# Designing a nanobody against a RelE/ParE family toxin

The target is a bacterial type II toxin-antitoxin system RelE/ParE family toxin.

Target sequence: MPSSFRMSAKAVEDLKLIGLFMLQRWGRDQRNTYLHKLDESFHLLSEQPFSGAVCDDIRRGYRVYHVGRHLIFYRLVASRVEIIRILHERMNVEGQMGDSKGR

Starting nanobody (VHH), numbered sequentially along the chain: DVQLVESGGGVVQPGGSLRLSCVASGYSVHYLVTGWYRQAPGKEREKVAHIINPNLAFYADSAKGRFTISRDESKNTVYLQMNSLRPEDTAAYYCRAQTTMQGRDYWGQGTLVTVSS

The two are predicted to dock like this:
Amino acid sequence: MPSSFRMSAKAVEDLKLIGLFMLQRWGRDQRNTYLHKLDESFHLLSEQPFSGAVCDDIRRGYRVYHVGRHLIFYRLVASRVEIIRILHERMNVEGQMGDSKGR
Amino acid sequence: DVQLVESGGGVVQPGGSLRLSCVASGYSVHYLVTGWYRQAPGKEREKVAHIINPNLAFYADSAKGRFTISRDESKNTVYLQMNSLRPEDTAAYYCRAQTTMQGRDYWGQGTLVTVSS
């Protein structure tokens, strides 16, 4: 079972942008509360990696987990959960997911 | 528990259209990845389409350009609009739902689509 998680560079950038949006829209306290909710979900996925729905059509091995207003796209690689992207629940992500592995 | 009830199947001539509905109960479709599968007599069940969110859907090659999956969260319903139907689309069509938070998978009982002259 995975004991921790890793975030892709794009997922880190996604998280930064979510934080900036939340700060601008609803202020520091709501941003902090929401970012904690996301972090709790990452830890939950590291312990229960099969909680998300399978979405192999995007990329083989991907799963999607819904938290708040966002979808966490992730996979399990060599017993570790890798958080690939964190995208808004209404975002059209077809082109966004095409380069999840390096560039 | 989630229950899925399909409807909208029937007999239609080639080139015709049908709209299938899948009503979910016990869970909001907002938190589900839902889709349509089909099984023709003597064949294995195959994926037709599925939808992750209102702006992200995927289709089998056989369905692209002819079928459109959508969902209406206010009615907790997922739809499959099937246009330009062909005899090879004849099958039982099944709704499938996967939870995005609990690792669970559900199937409906199916609705029959027959395309013949």
């Amino acid at each position: 079972m995975p004991s921790s998680f890793r975030m892709s560079a794009k997922a880190v950038e996604d998280l930064k942008l979510i934080g900036l949006f939340m700060l601008q829209r609803w202020g520091r306290d709501q941003r902090n509360t929401y970012l904690h909710k996301l972090d709790e979900s990452f830890h939950l996925l590291s312990e229960q990696p099969f909680s998300g729905a399978v979405c192999d059509d995007i990329r083989r091995g991907y799963r999607v987990y819904h938290v708040g207003r966002h979808l966490i796209f992730y996979r399990l690689v060599a017993s570790r959960v890798e958080i690939i992207r964190i995208l808004h629940e209404r975002m059209n992500v077809e082109g966004q997911m095409g380069d999840s592995k390096g560039r | 528990d989630v229950q899925l009830v399909e409807s909208g199947g029937g007999v239609v001539q080639p080139g015709g259209s049908l709209r299938l509905s899948c009503v979910a109960s016990g869970y909001s479709v907002h938190y589900l990845v839902t889709g349509w599968y089909r099984q023709a007599p003597g064949k294995e069940r195959e994926k037709v389409a599925h939808i992750i969110n209102p702006n992200l859907a995927f289709y089998a090659d056989s369905a692209k350009g002819r079928f459109t999956i959508s969902r209406d969260e206010s009615k907790n319903t997922v739809y499959l609009q099937m246009n330009s139907l062909r005899p090879e689309d004849t099958a039982a069509y099944y709704c499938r739902a996967q939870t995005t938070m609990q690792g669970r998978d559900y199937w409906g009982q199916g609705t029959l689509v027959t395309v013949s002259s």

All structures and binding changes described here are computational predictions, not measurements.

## 1. M101G

M101G makes no appreciable difference to predicted binding. In the binder's CDR3, Met101 lies against target Tyr65 and His66, while its backbone hydrogen-bonds to that of target Ser51. Glycine gives up the packing but keeps the hydrogen bond, which suggests that the main chain does the more useful work here. The starting design remains the baseline.

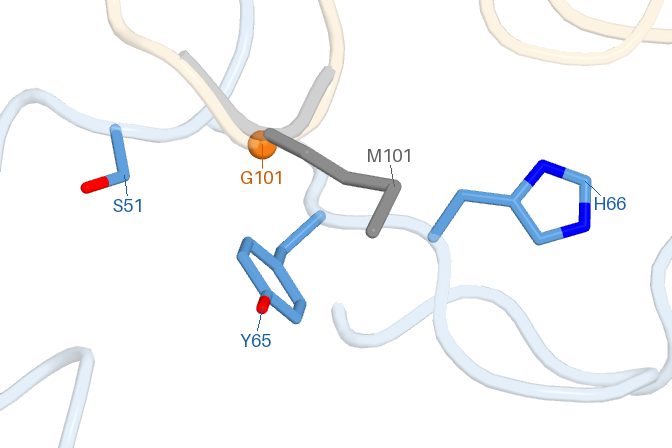
M101G beside target Ser51, Tyr65 and His66, with the old side chain in gray, the new residue in orange and the target in blue. In every panel, a dashed line is a polar contact in that particular model; some don't hold up in repeat predictions, and the text doesn't count them.

## 2. Y31L/L56M

Carrying Y31L/L56M, the nanobody is predicted to be a far weaker binder than the baseline. Before the edits, CDR1 Tyr31 rests on target His66, and CDR2 Leu56 meets the hydrophobic target pair Phe73 and Val93. The variant cannot be placed reliably on the toxin, so there are no new contacts to read. Either edit could be responsible, and both are dropped.

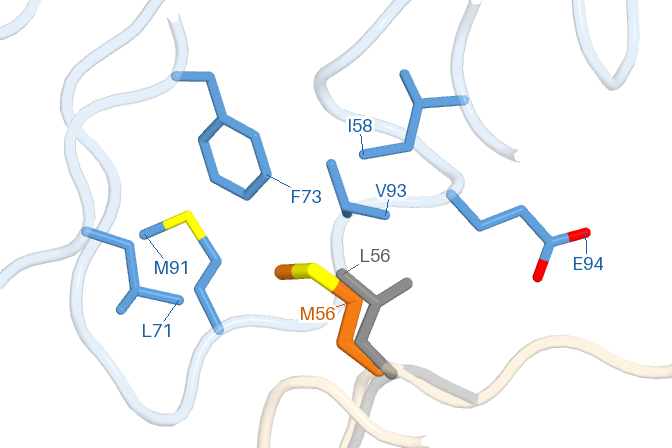
L56M among target Ile58, Leu71, Phe73, Met91, Val93 and Glu94.

## 3. T99A/T100D

With T99A/T100D, predicted binding falls sharply. Binder Thr99 only grazes target Ser51, Gly52 and Ala53, whereas binder Thr100 makes a main-chain hydrogen bond with the backbone of target His66. The variant has no dependable bound arrangement. A charged aspartate may be costly so close to paired backbones, though the alanine could also alter the loop. The baseline stands.

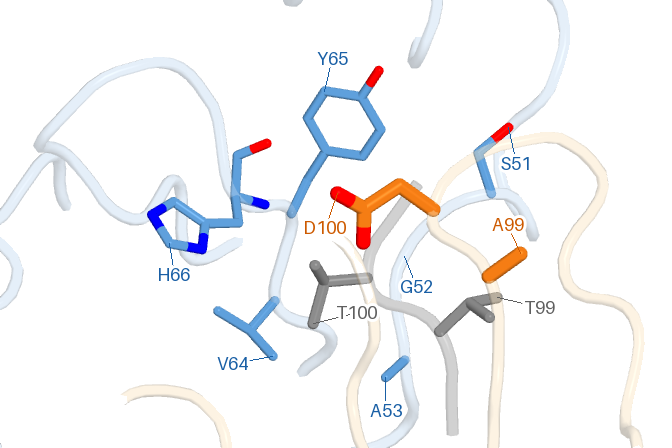
T99A/T100D near target Ser51 to Ala53 and Val64 to His66.

## 4. H50R/F58M

Given H50R/F58M, the nanobody is expected to bind the target better. In CDR2, His50 touches and hydrogen-bonds to target Asp57. Arginine, longer and reliably positive, forms a salt bridge with that aspartate and also hydrogen-bonds to the backbone of target Val54, which loses its bond to binder Gln98. Binder Met58 covers target Asp57 and Ile58, as the phenylalanine did.

The new charge pair is the most plausible source of the gain, but the two edits are not separated. This variant becomes the baseline.

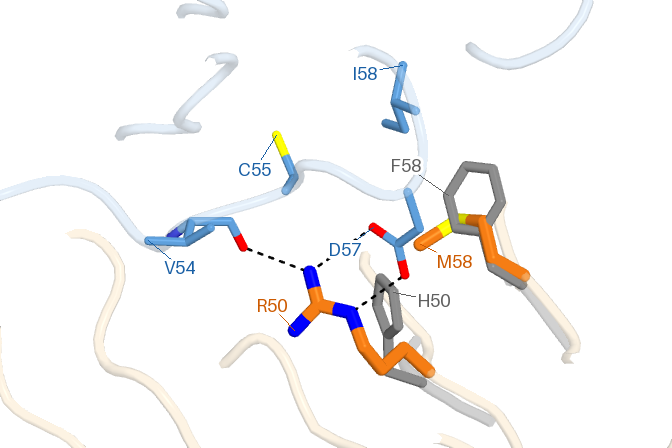
H50R/F58M with target Val54, Cys55, Asp57 and Ile58.

## 5. R50P

Carrying R50P, the binder is predicted to attach much less firmly. Proline can supply neither the salt bridge to target Asp57 nor the side-chain hydrogen bond to the backbone of target Val54, and no convincing complex emerges. Its ring may also distort the binder's strand, so the penalty need not reflect the lost contacts alone. Arg50 stays.

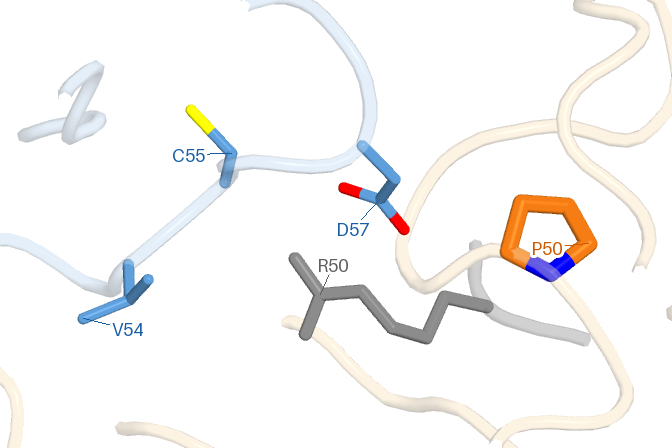
R50P laid onto the baseline's pose, beside target Val54, Cys55 and Asp57.

## 6. N55M/G103Y

Making N55M/G103Y severely compromises modelled binding. Binder Asn55 hydrogen-bonds to the backbone of target Arg90 and touches target Asn92; methionine touches both but cannot donate that bond. In CDR3, Tyr103 keeps glycine's backbone bond to target Ser51 and adds packing along target Ser51 to Ala53, while binder Thr100 loses contact with target Tyr65.

The added packing apparently fails to offset a lost polar contact, a crowded CDR3, or both. Neither edit is kept.

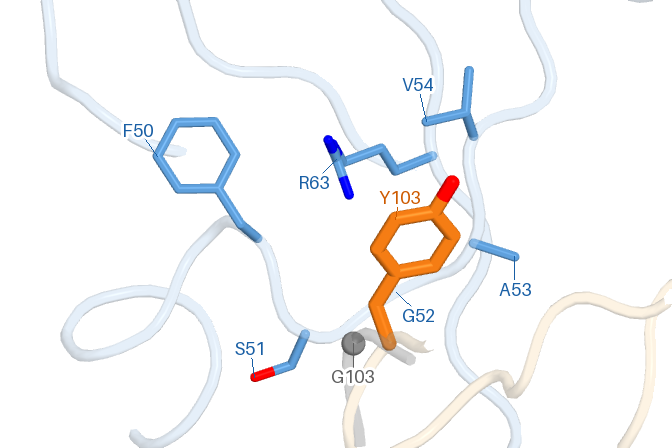
G103Y against the target stretch from Phe50 to Val54, with target Arg63.

## 7. N53E

N53E makes predicted binding far worse. Binder Asn53 nestles against target Glu89 and hydrogen-bonds to the backbones of target Glu89 and Met91. Glutamate is longer, lacks the amide donor and would bring negative charge next to an acidic residue. Any of these could explain the loss, although the variant's placement is too uncertain to tell. The baseline keeps Asn53.

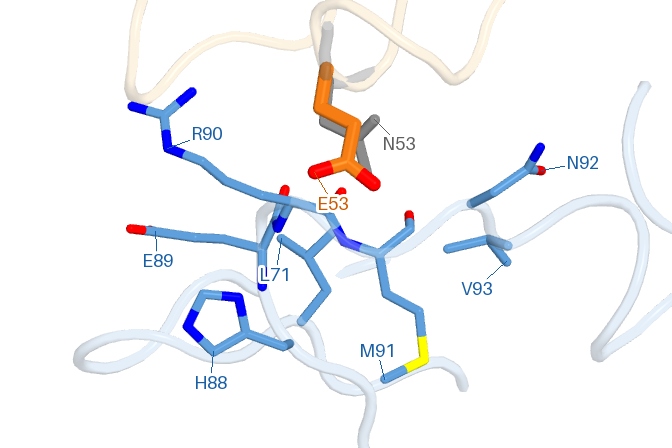
N53E superposed on the baseline's pose, with target Leu71 and His88 to Val93.

## 8. Y31M

Carrying Y31M, the nanobody is computed to be a much weaker binder than the baseline. Methionine still reaches target His66, as the tyrosine does, but in CDR3, Thr100 loses its packing with target Tyr65 and Met101 with target His66. The flat aromatic ring may both suit the histidine better and help seat the neighbouring binder loop. Tyr31 is retained.

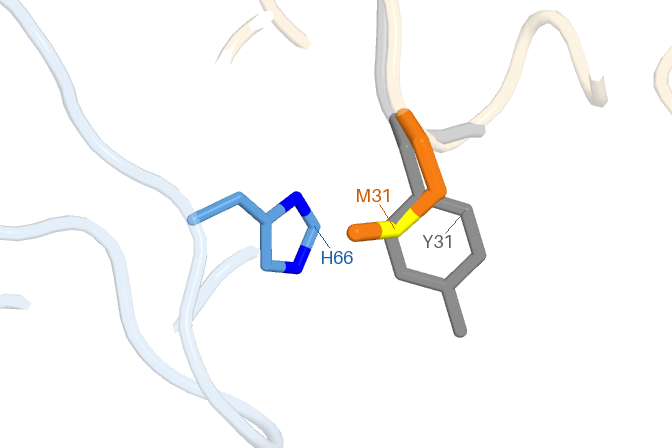
Y31M next to target His66.

## 9. L56F/M58L

With L56F/M58L, predicted binding goes up. In the current baseline, binder Leu56 lies against target Val93 and Glu94; phenylalanine instead spans target Ile58 and Val93, linking two loops of the toxin. Binder Leu58 keeps methionine's contacts with target Asp57 and Ile58, and binder Asn53 gains contact with target Arg90.

A better hydrophobic fit from the ring or the lower flexibility of leucine could account for the improvement. Both edits pass into the baseline.

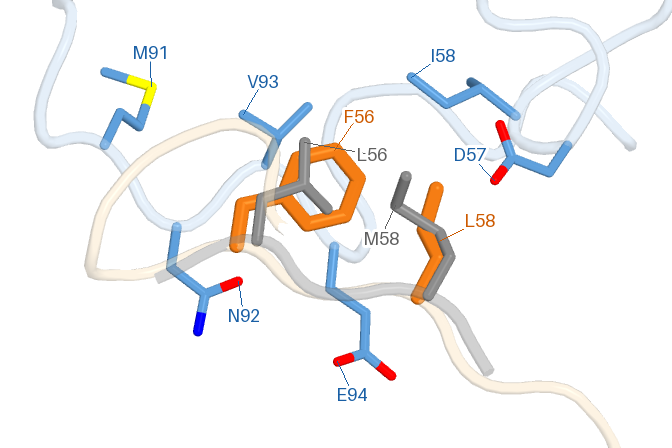
L56F/M58L with target Asp57, Ile58 and Met91 to Glu94.

## 10. F56S

Given F56S, the nanobody is expected to bind better than the baseline. Serine gives up the ring's contact with target Ile58, still touches target Val93, and forms hydrogen bonds to the backbones of target Met91 and Val93. Nearby, binder Asn55 trades its packing on target Asn92 for a backbone hydrogen bond, binder Leu58 reaches target Glu94, and binder Asn53 lets go of target Arg90.

Despite its hydrophobic side chains, this target loop offers polar backbone groups, and a small hydroxyl seems to exploit them more profitably than a ring covers them. Ser56 joins the baseline.

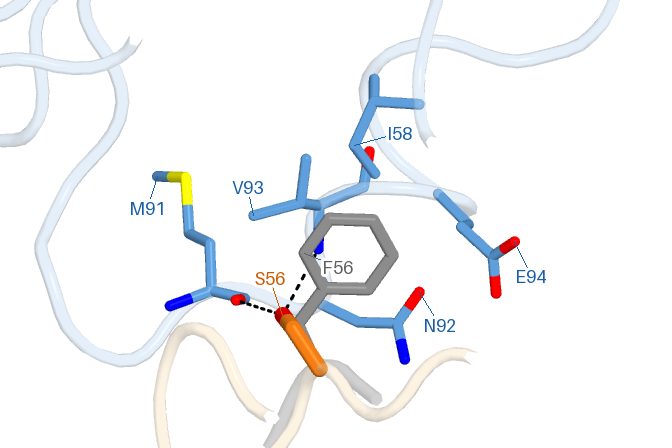
F56S beside target Ile58 and Met91 to Glu94.

## 11. N53P

Carrying N53P, the binder is predicted to hold the toxin far less firmly. Asparagine's hydrogen bonds to the backbones of target Glu89 and Met91 disappear, and proline merely brushes target His66, Leu71 and Glu89. Binder Asn55 also loses its bonds to target Arg90 and Asn92, and binder His30 comes off target His66.

New packing of binder Lys47 on target Asp57 and binder Pro54 on target Glu89 does not compensate. Asn53 appears to organize this polar network, and it stays.

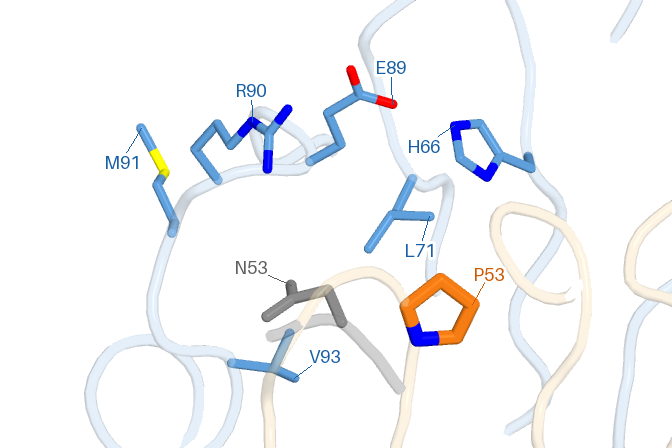
N53P near target His66, Leu71, Glu89, Arg90, Met91 and Val93.

## 12. L58M

Making L58M leaves modelled binding essentially untouched. Like leucine, the binder's methionine sits against target Asp57 and Ile58, but it misses target Glu94. That extra contact therefore seems to matter little, with either medium-sized hydrophobic residue serving here. The baseline keeps Leu58.

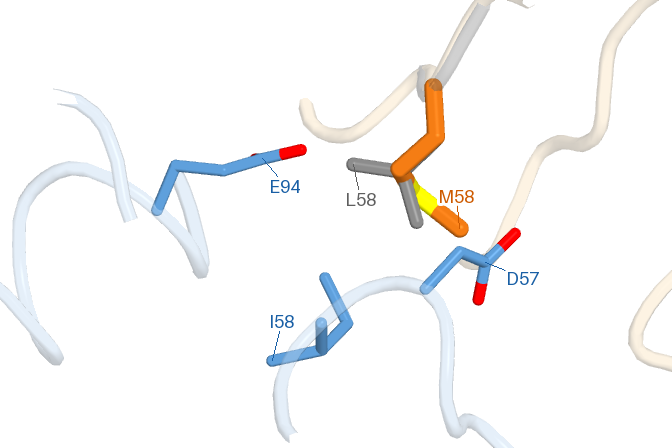
L58M with target Asp57, Ile58 and Glu94.

## 13. G103E

G103E makes the nanobody bind far worse in the prediction. Binder Gly103 pairs its backbone with that of target Ser51; glutamate loses this hydrogen bond and leans on target Phe50 instead. Glycine probably permits a close approach or a loop shape that a larger residue disturbs. The edit is discarded.

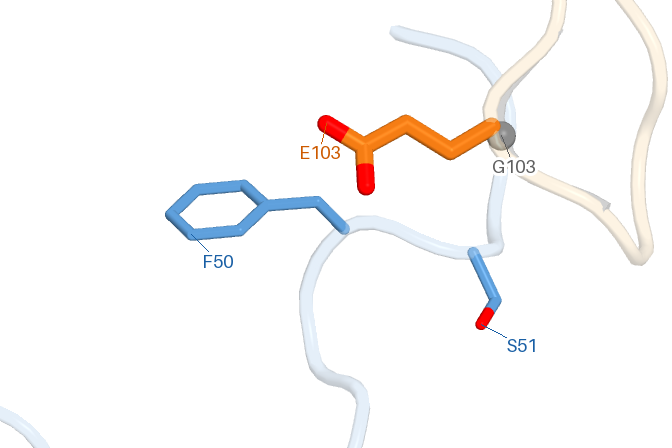
G103E beside target Phe50 and Ser51.

## 14. R50Q/M101F

Carrying R50Q/M101F, the nanobody is predicted to be a far weaker binder than the baseline. Binder Gln50 preserves the hydrogen bond to the backbone of target Val54 but loses both the salt bridge and the packing with target Asp57. Binder Phe101 keeps its backbone bond to target Ser51 while leaving target Tyr65 and His66. Elsewhere, binder Lys47 and Gln98 gain packing on target Asp57 and Val54, respectively, and binder Leu58 loses target Glu94.

Because M101G sheds the same CDR3 packing at no evident cost, suspicion falls on the missing charge, though phenylalanine's bulk may carry its own penalty. The baseline is unchanged.

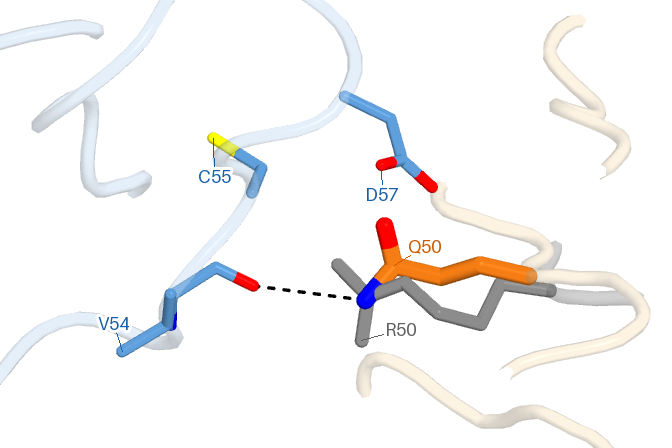
R50Q with target Val54, Cys55 and Asp57.

## 15. Y31L/L58E

With Y31L/L58E, computed binding drops steeply, and no trustworthy binding geometry is found. The binder loses the aromatic ring that meets target His66. It also gains a carboxylate where its Leu58 touches target Asp57, Ile58 and Glu94, which would invite repulsion from the two acids. Either change could be damaging, and neither is carried forward.

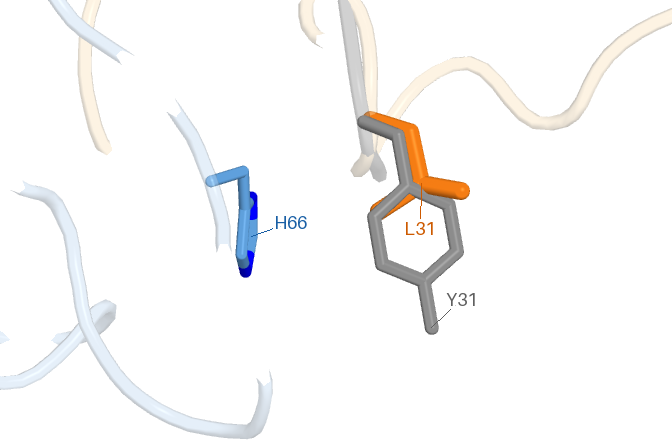
Y31L laid onto the baseline's pose, next to target His66.

## 16. R50V/T99A

Given R50V/T99A, the nanobody is expected to bind much worse. The complex is too uncertain to inspect, but a short, nonpolar valine cannot reproduce arginine's bonds to target Asp57 and Val54. Binder Thr99 has only glancing contact with target Ser51 to Ala53, yet both variants containing T99A fare badly, so a role in shaping CDR3 remains possible. The baseline stands.

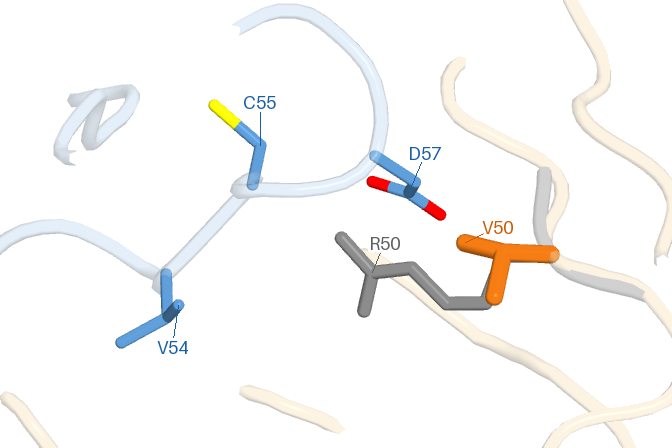
R50V superposed on the baseline's pose, near target Val54, Cys55 and Asp57.

## 17. R50W/L58I

Making R50W/L58I compromises predicted binding. Binder Trp50 lies over target Cys55 and Asp57 without arginine's salt bridge or its hydrogen bond to target Val54, which binder Gln98 now touches. The binder's Ile58 retains contact with target Asp57 and Ile58 but not Glu94.

The loss is milder than in the other variants that replace Arg50, perhaps because the broad indole recovers some packing, although the differing companion edits blur that comparison. The edits are not kept.

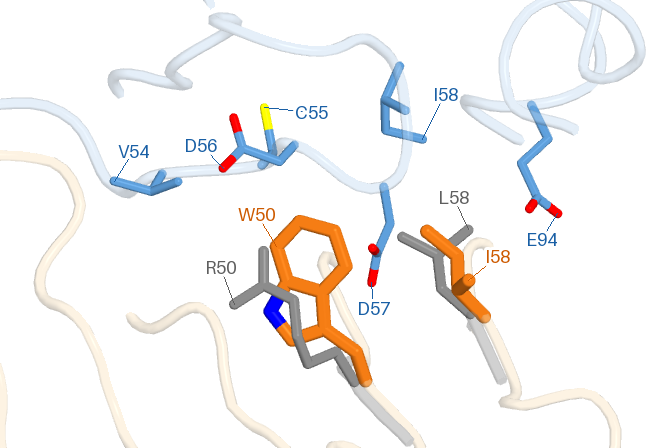
R50W/L58I with target Val54 to Ile58 and Glu94.

## The resulting design

The best design is variant 10, which carries H50R/L56S/F58L relative to the start and is predicted to bind far better, with a confidently modelled interface. All three changes lie in CDR2.

Final sequence: DVQLVESGGGVVQPGGSLRLSCVASGYSVHYLVTGWYRQAPGKEREKVARIINPNSALYADSAKGRFTISRDESKNTVYLQMNSLRPEDTAAYYCRAQTTMQGRDYWGQGTLVTVSS

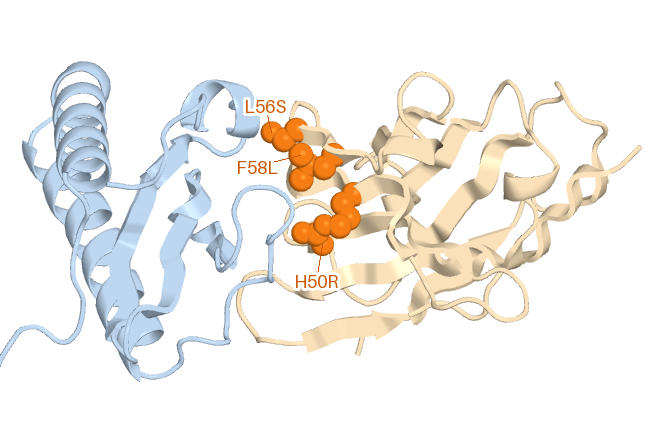
The whole final complex, with the target in pale blue, the binder in pale orange and the side chains that differ from the start as orange spheres.

## What this target wants from a binder

Around target Asp57, the predictions favor positive charge, supplied by binder Arg50 and framework Lys47. Every variant that replaces this arginine does worse. Alongside, binder position 58 suits a medium hydrophobic residue, leucine or methionine, against target Ile58. An acid there looks unwise, though it is never tried alone.

Along the target stretch from Glu89 to Val93, they favor small, neutral polar side chains that hydrogen-bond to the backbone: binder Asn53, Asn55 and Ser56. Single edits support the choices at 53 and 56, while the case for Asn55 rests on its contacts and a paired edit.

At target His66, they favor keeping the aromatic binder Tyr31, with binder His30 beside it also reaching target Glu89. CDR3 holds on largely through its main chain, with Thr100 bonded to target His66 and residues 101 to 103 bonded to target Ser51. The binder's Met101 side chain appears dispensable, but its Gly103 is best left as glycine.

The clearest things to avoid in the binder are proline at 50 or 53, glutamate at 53 or 103, and methionine at 31, each of which alone causes a large loss of predicted binding.